A nanobody against a Pseudomonas typographi I78 family peptidase inhibitor

The surface covered on the target, an I78 family peptidase inhibitor from Pseudomonas typographi, ran from its N-terminal helix across its C-terminal strand to a neighbouring loop. Structures and outcomes alike were computed rather than measured, each effect coming from a comparison of predicted interfaces.

Target: MDNQHVVQALQHLLGTTYDKTTKSTVTELTGRTRVVGPNDITTREFDLQRVHVRVGAQGRIEAITFG

Starting nanobody: QVQLVESGGGLVQAGDSLRLSCAASGRTFSIQFAGWFRQALGKEREFVAVIELIDDIPYYTDSVKGRFTISRDNAKNTVYLQMNSLKPEDTAVYYCARLASYYSLRSGKFTEKWYWGQGTQVTVSS

Computed backbone of the complex, before any changes:
């Protein structure tokens, strides 16, 4: 599953509140095992398959980024 | 379009230092990563160093850790690679790169972009 298809699988999460279940939901929907939330420390790897869930000031998911 | 221009390459001796620069110009958009890749003769292009632009976290391939340092000057839209303790195996064409892969609510679409410079030759003699 490429990054465009990952975004398609996750589109319904955009605009919703990020919570403790969001990372496991991303993995279930996409098969991506490397998922980073807003409060996580990232590893020092450069990996365009790694999924980053970005949230705004209100805690809502505003972007999915890769790297 | 983003245009990338590398400079600072050259012929040096083992143990020397060089500093590469990459200036970006043209119309801009959010870019996640800026950095450097290299291609030695007969080999595939390989990752050297990138900096994630939102938080300035650098990433390096193992063979250059402790010798190379990536940095940037936001006012000049320029990224630098300081290369110290150069070895003959560092000989390659060095390419500046700007990379993005993301979806945001603001943009409403998936964006995936790869911008490359023309390359600058670094040659390290023993």
């Amino acid at each position: 599953m490429d990054n465009q298809h990952v975004v398609q699988a996750l589109q319904h999460l955009l605009g919703t509140t990020y919570d403790k279940t969001t990372k496991s939901t991303v993995t279930e929907l996409t098969g991506r095992t490397r998922v980073v939330g807003p409060n996580d420390i990232t590893t020092r790897e450069f990996d365009l398959q790694r999924v980053h869930v970005r949230v705004g000031a209100q805690g809502r998911i505003e972007a999915i980024t890769f790297g | 379009q983003v245009q990338l221009v590398e400079s600072g390459g050259g012929l040096v001796q083992a143990g020397d230092s060089l500093r590469l620069s990459c200036a970006a110009s043209g119309r801009t958009f959010s870019i996640q990563f800026a950095g450097w890749f290299r291609q030695a003769l007969g080999k595939e292009r390989e990752f050297v160093a990138v900096i994630e632009l939102i938080d300035d976290i650098p990433y390096y391939t193992d063979s250059v850790k402790g010798r190379f340092t990536i940095s940037r000057d936001n006012a000049k839209n320029t990224v630098y690679l300081q290369m110290n303790s150069l070895k003959p195996e560092d000989t390659a064409v060095y390419y500046c790169a700007r990379l993005a892969s993301y979806y945001s609510l603001r943009s409403g679409k998936f964006t995936e972009k790869w911008y490359w410079g023309q390359g600058t030759q670094v040659t390290v003699s023993s």

Residues were numbered sequentially along each chain, without an antibody scheme. The binder's CDR3 lay along the strand, with Ser101, Tyr103 and Leu105 pairing backbone to backbone with target Phe66, Ile64 and Glu62. Binder Phe110 rested on the helix, while binder Phe33, Phe47, Val50 and Leu99 surrounded Phe46 in the target's loop.

K109R/K113E was predicted to strengthen binding. Neither CDR3 position held a steady contact before or after, and binder Ser104 loosened against target Ala63, so the contacts did not explain the gain. This mutant became the parent sequence.

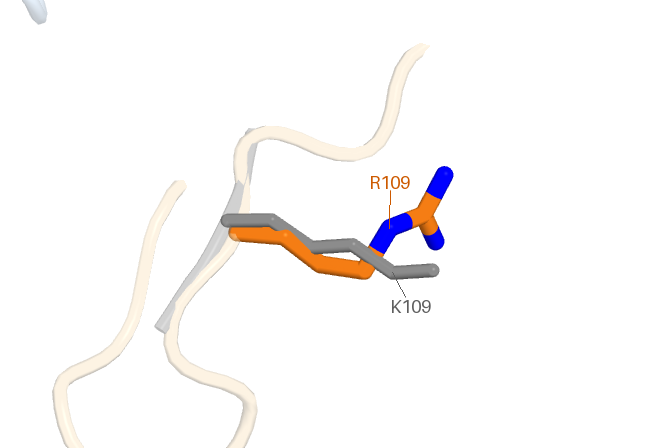
K109R, with the old side chain gray and the new one orange; target residues, blue elsewhere, are too distant to appear. Each close-up shows one of several predicted models, with close polar atoms joined by dashes; the description keeps to bonds found in a majority of the models.

With Y59E/S101D/Y103R, modelled recognition of the target deteriorated sharply, leaving no reliable pose. Binder Tyr59 had lain against target Arg44 and Glu45, Ser101 had hydrogen-bonded to target Asn3, and Tyr103 had covered target Val7 and Leu14. Placing charges at these partly hydrophobic sites was probably costly.

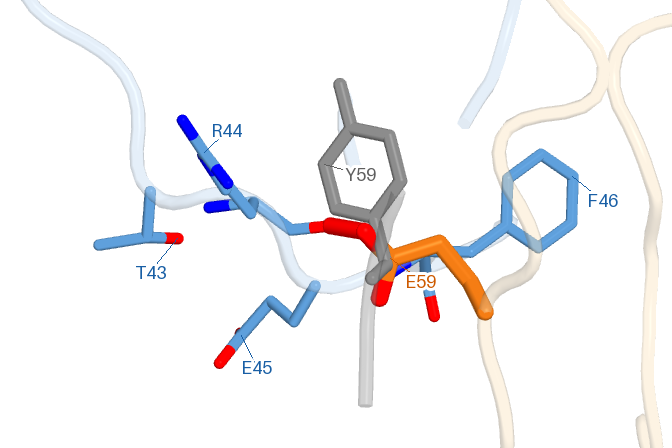
Y59E beside target Arg44, Glu45 and Phe46.

Against the parent sequence, F29D/S104R lost heavily on predicted affinity and could not be placed with confidence. Binder Phe29 had made no lasting contact and Ser104 had only grazed target Glu62 and Ala63, which offered little explanation.

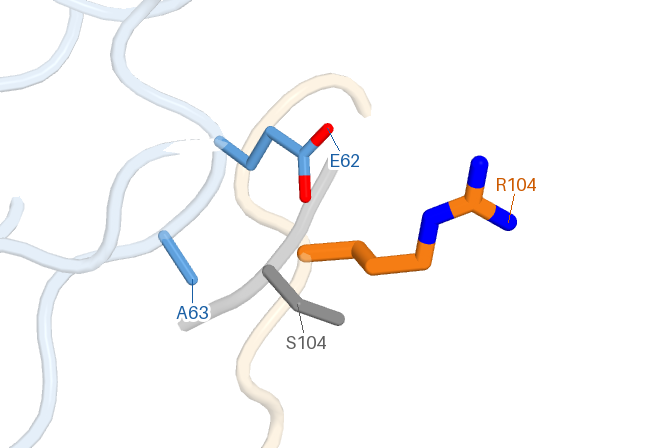
S104R beside target Glu62 and Ala63.

S101D/L105F greatly weakened computed binding, and no dependable complex emerged. Both mutations fell in the paired stretch of CDR3. Aspartate may have fitted poorly where serine met target Asn3 and Phe66, or a rigid ring may have crowded the leucine's place against target Leu14 and Glu62.

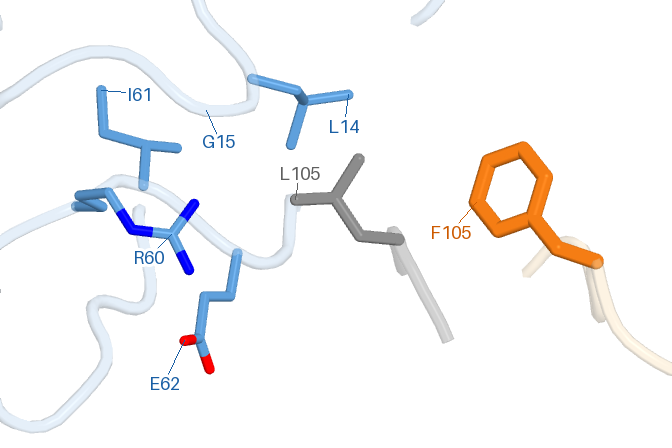
L105F with target Leu14, Ile61 and Glu62.

When F33L/Y59R/L99F was made, predicted recognition fell steeply and the pose became uncertain. All three binder positions had touched the target's loop, with Phe33 and Leu99 sharing target Phe46. Exchanging their aromatic and aliphatic shapes may have distorted that pocket, although no mutation was isolated.

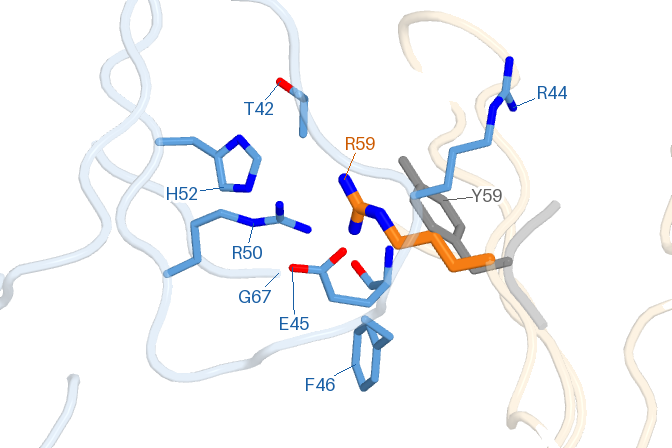
Y59R among target Arg44, Glu45, Arg50 and Gly67.

The E52N/Y103H/S104N/F110L mutant fell far behind the parent sequence in predicted affinity, and its pose shifted. Binder His103 lay on target Thr65 and Phe66, giving up the tyrosine's contacts with Val7, Leu14 and the Ile64 backbone. Binder Leu110 no longer reached target Val7, and Ser101 lost its bonds to target Asn3 and Phe66. New packing by binder Leu105 on target Leu10 and Gln11 apparently could not replace the strand pairing.

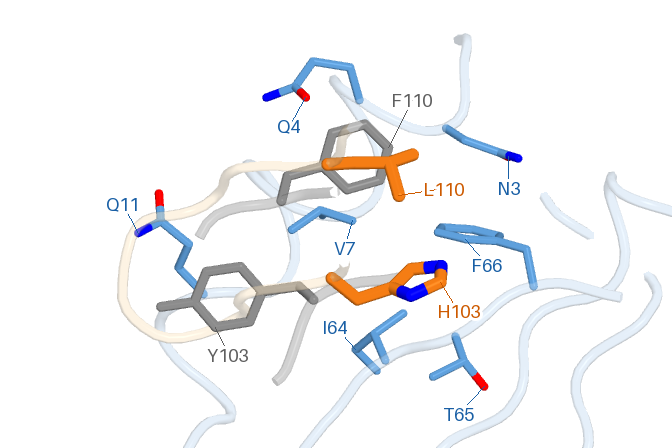
F110L and Y103H with target Asn3, Gln4, Val7, Thr65 and Phe66.

Y102G/Y103I weakened predicted binding. Binder Ile103 kept the backbone bond and hydrophobic contacts and added target Gln11, but Gly102 only skimmed target Thr65, where the ring had rested. Binder Ser101 also lost its bond to target Asn3. These losses, perhaps with glycine's flexibility, seemed to outweigh fresh packing elsewhere on target Thr65 and Arg54.

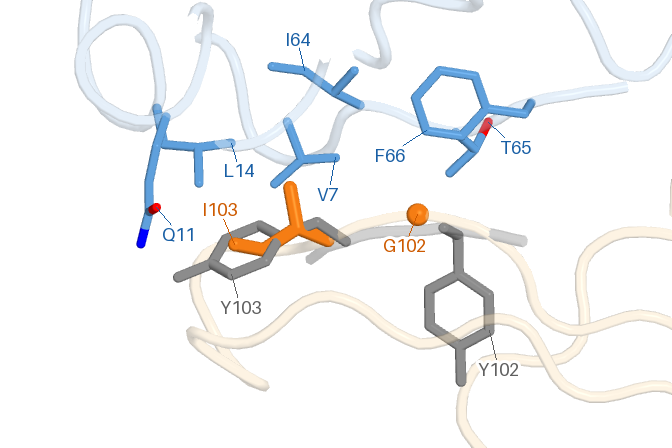
Y103I and Y102G with target Val7, Gln11, Leu14 and Thr65.

With F33L/Y59Q/L99Y/S101F, computed recognition became far worse, and no convincing pose remained. The mutations reshaped the pocket for target Phe46 and put a bulky ring where a small serine had met target Phe66; either could have spoiled the fit.

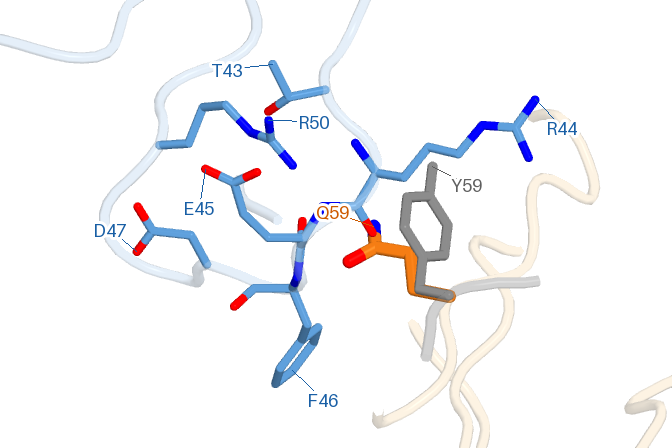
Y59Q near target Arg44, Glu45 and Phe46.

Against the parent sequence, A34S/I54E/S104R won on predicted affinity and was carried forward. Binder Arg104 leaned on target Ala63, which serine had only brushed, while positions 34 and 54 stayed out of steady contact. The longer side chain may have helped, but S104R had also appeared in a heavy loss alongside F29D, so its companions evidently mattered.

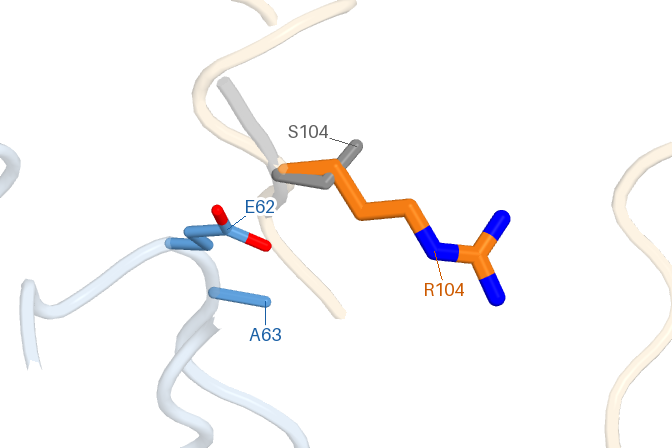
S104R next to target Glu62 and Ala63.

F29D/Y59R/A100S/G108R strengthened modelled binding and gave the new parent sequence. Only position 59 engaged the target. Like the tyrosine, binder Arg59 lay against target Arg44, but it replaced packing on Glu45 and Phe46 with hydrogen bonds to the target backbone at Glu45 and Gly67. Guanidinium suits backbone oxygens, which plausibly offset the like charge of target Arg50 nearby. Credit remained uncertain, since the mutations came together and both Y59R and F29D had featured in earlier losses.

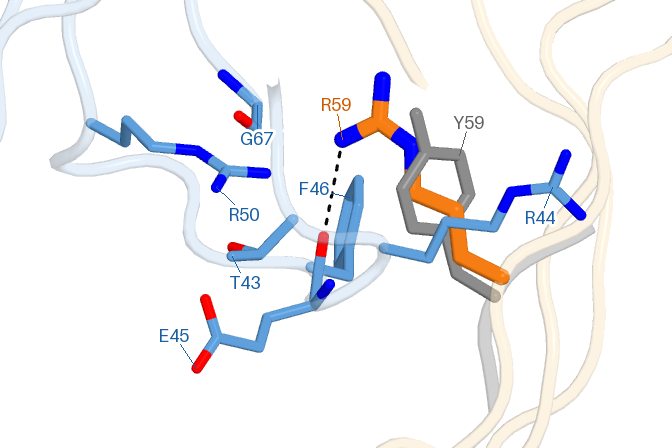
Y59R with target Arg44, Glu45, Arg50 and Gly67.

Once Q32V/V50M/I57Y/Y103F was introduced, predicted recognition deteriorated badly, with no trustworthy placement. Valine could not reproduce the side-chain hydrogen bond from binder Gln32 to the target Phe66 backbone, and methionine may have overfilled the space binder Val50 had occupied beside target Phe46.

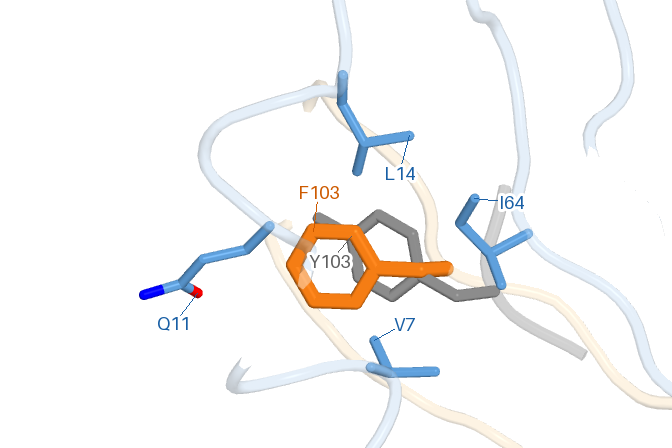
Y103F with target Val7, Gln11, Leu14 and Ile64.

F33E/E52K/L99G/W114F trailed the parent sequence by a wide margin in computed affinity and had no settled pose. It removed much of the hydrophobic surface facing target Phe46 and Leu48, and put a lysine near target Arg54, the salt-bridge partner of binder Glu52 in the starting design. Both lost packing and repulsion were plausible causes.

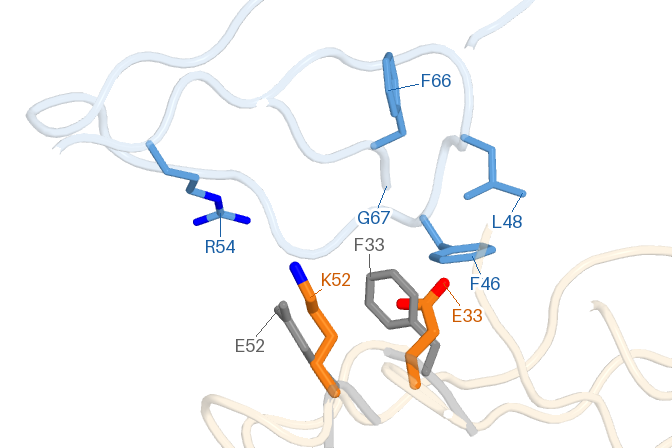
F33E and E52K with target Phe46, Leu48, Arg54 and Gly67.

F33L/R104Y/L105A severely weakened predicted binding and left the docking unresolved. Binder Arg104 had been only lightly engaged in this parent sequence. The likelier costs were smaller side chains at binder position 33, against target Phe46 and Gly67, and at 105, against target Leu14 and Glu62.

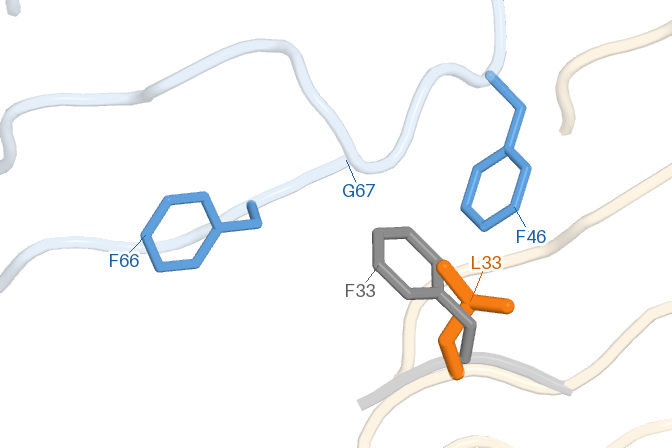
F33L with target Phe46, Phe66 and Gly67.

With F33W/L99F/Y102R/L105I, modelled recognition declined steeply, although binder Arg102 and Ile105 kept their predecessors' contacts. Binder Trp33 gained a hydrogen bond to the target Phe66 backbone as Gln32 lost its own. Binder Phe99 no longer touched target Leu48, and Arg59 lost its bond to target Gly67. Larger rings around target Phe46 may have displaced their polar neighbours.

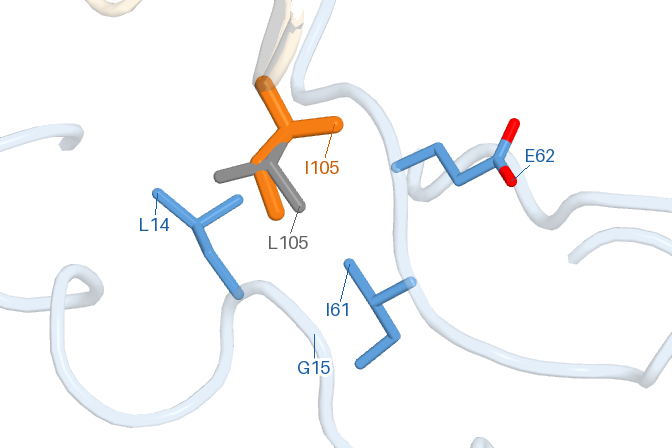
L105I with target Leu14, Ile61 and Glu62.

Compared with the parent sequence, Q32M/L99Y/S101G/Y103F lost badly on expected affinity, and its placement was unreliable. It removed the binder side chains that had hydrogen-bonded to target Asn3 and the Phe66 backbone, and tyrosine may have been too large for the leucine's site between target Phe46 and Leu48.

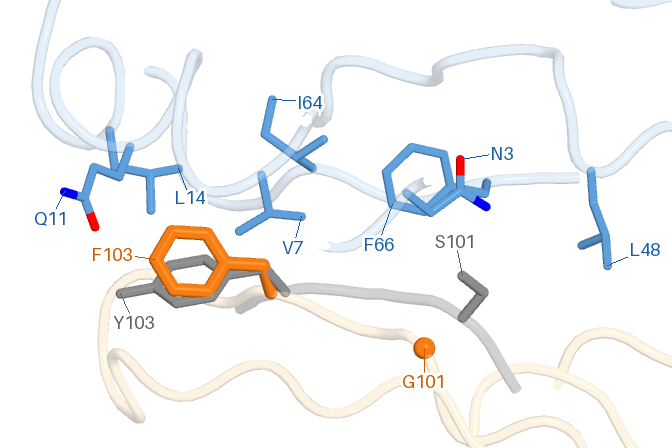
Y103F and S101G with target Asn3, Val7, Leu14 and Phe66.

Q32P/F33S/Y103R/L105K was predicted to weaken binding greatly, with no well-defined complex. Charged residues replaced those covering target Val7 and Leu14, while CDR1 gave up its ring against target Phe46 and its donor to target Phe66. Both ends of the interface probably suffered.

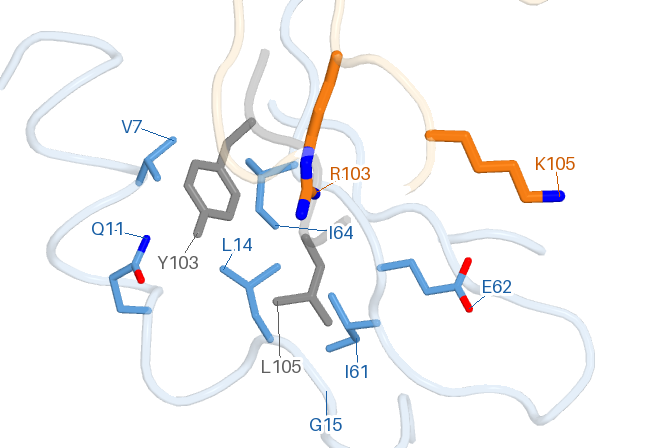
Y103R and L105K with target Val7, Leu14, Glu62 and Ile64.

When F33G/F110R was made, computed recognition dropped sharply and no credible pose was found. Binder Phe33 had met target Phe46 and Gly67, and Phe110 had spanned target Asn3, Gln4, Val7 and Phe66. Neither glycine nor a charged arginine was likely to replace that aromatic packing.

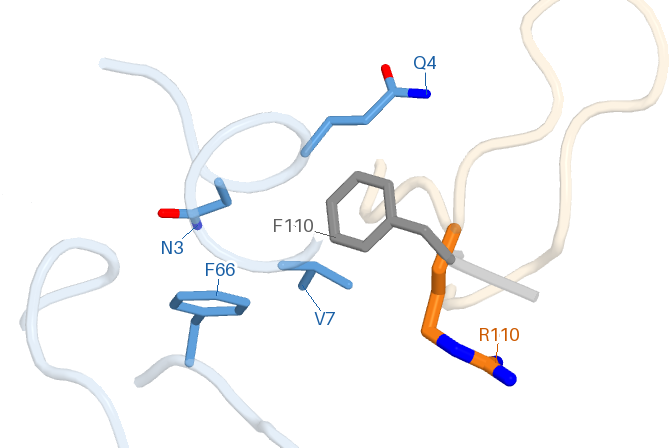
F110R with target Asn3, Gln4, Val7 and Phe66.

The best design carried F29D/A34S/I54E/Y59R/A100S/S104R/G108R/K109R/K113E. It was predicted to bind far better than the starting nanobody, through a confidently modelled interface.

Final nanobody: QVQLVESGGGLVQAGDSLRLSCAASGRTDSIQFSGWFRQALGKEREFVAVIELEDDIPRYTDSVKGRFTISRDNAKNTVYLQMNSLKPEDTAVYYCARLSSYYRLRSRRFTEEWYWGQGTQVTVSS

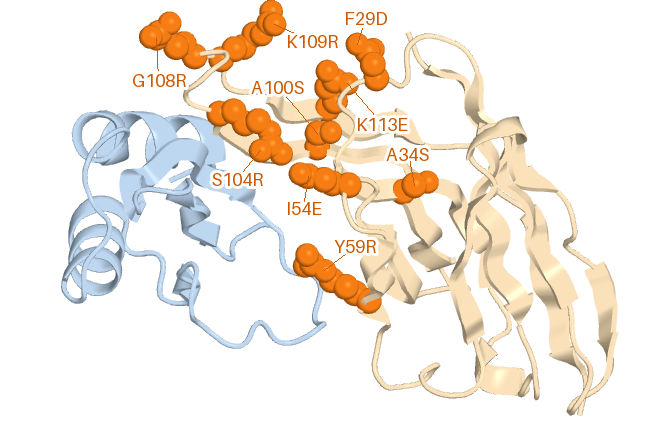
The final complex, with the target pale blue, the binder pale orange and side chains that differ from the start as orange spheres.

The predictions favored a CDR3 paired with the target's strand, carrying a small hydrogen-bonding serine at 101, a tyrosine at 102 over target Thr65, and the hydrophobic surfaces of Tyr103, Leu105 and Phe110 over the target's Val7 and Leu14 patch. They also favored a snug hydrophobic pocket for target Phe46, built from binder Phe33, Phe37, Phe47, Val50 and Leu99, with Trp114 against target Leu48. At the rim, the preferred design used binder Gln32 and Arg59 as donors to the target backbone.

Combinations that charged, shrank or enlarged the core residues were disfavored, though no mutation was tested alone. Every predicted gain left that core intact and changed only the rim or positions without steady target contact.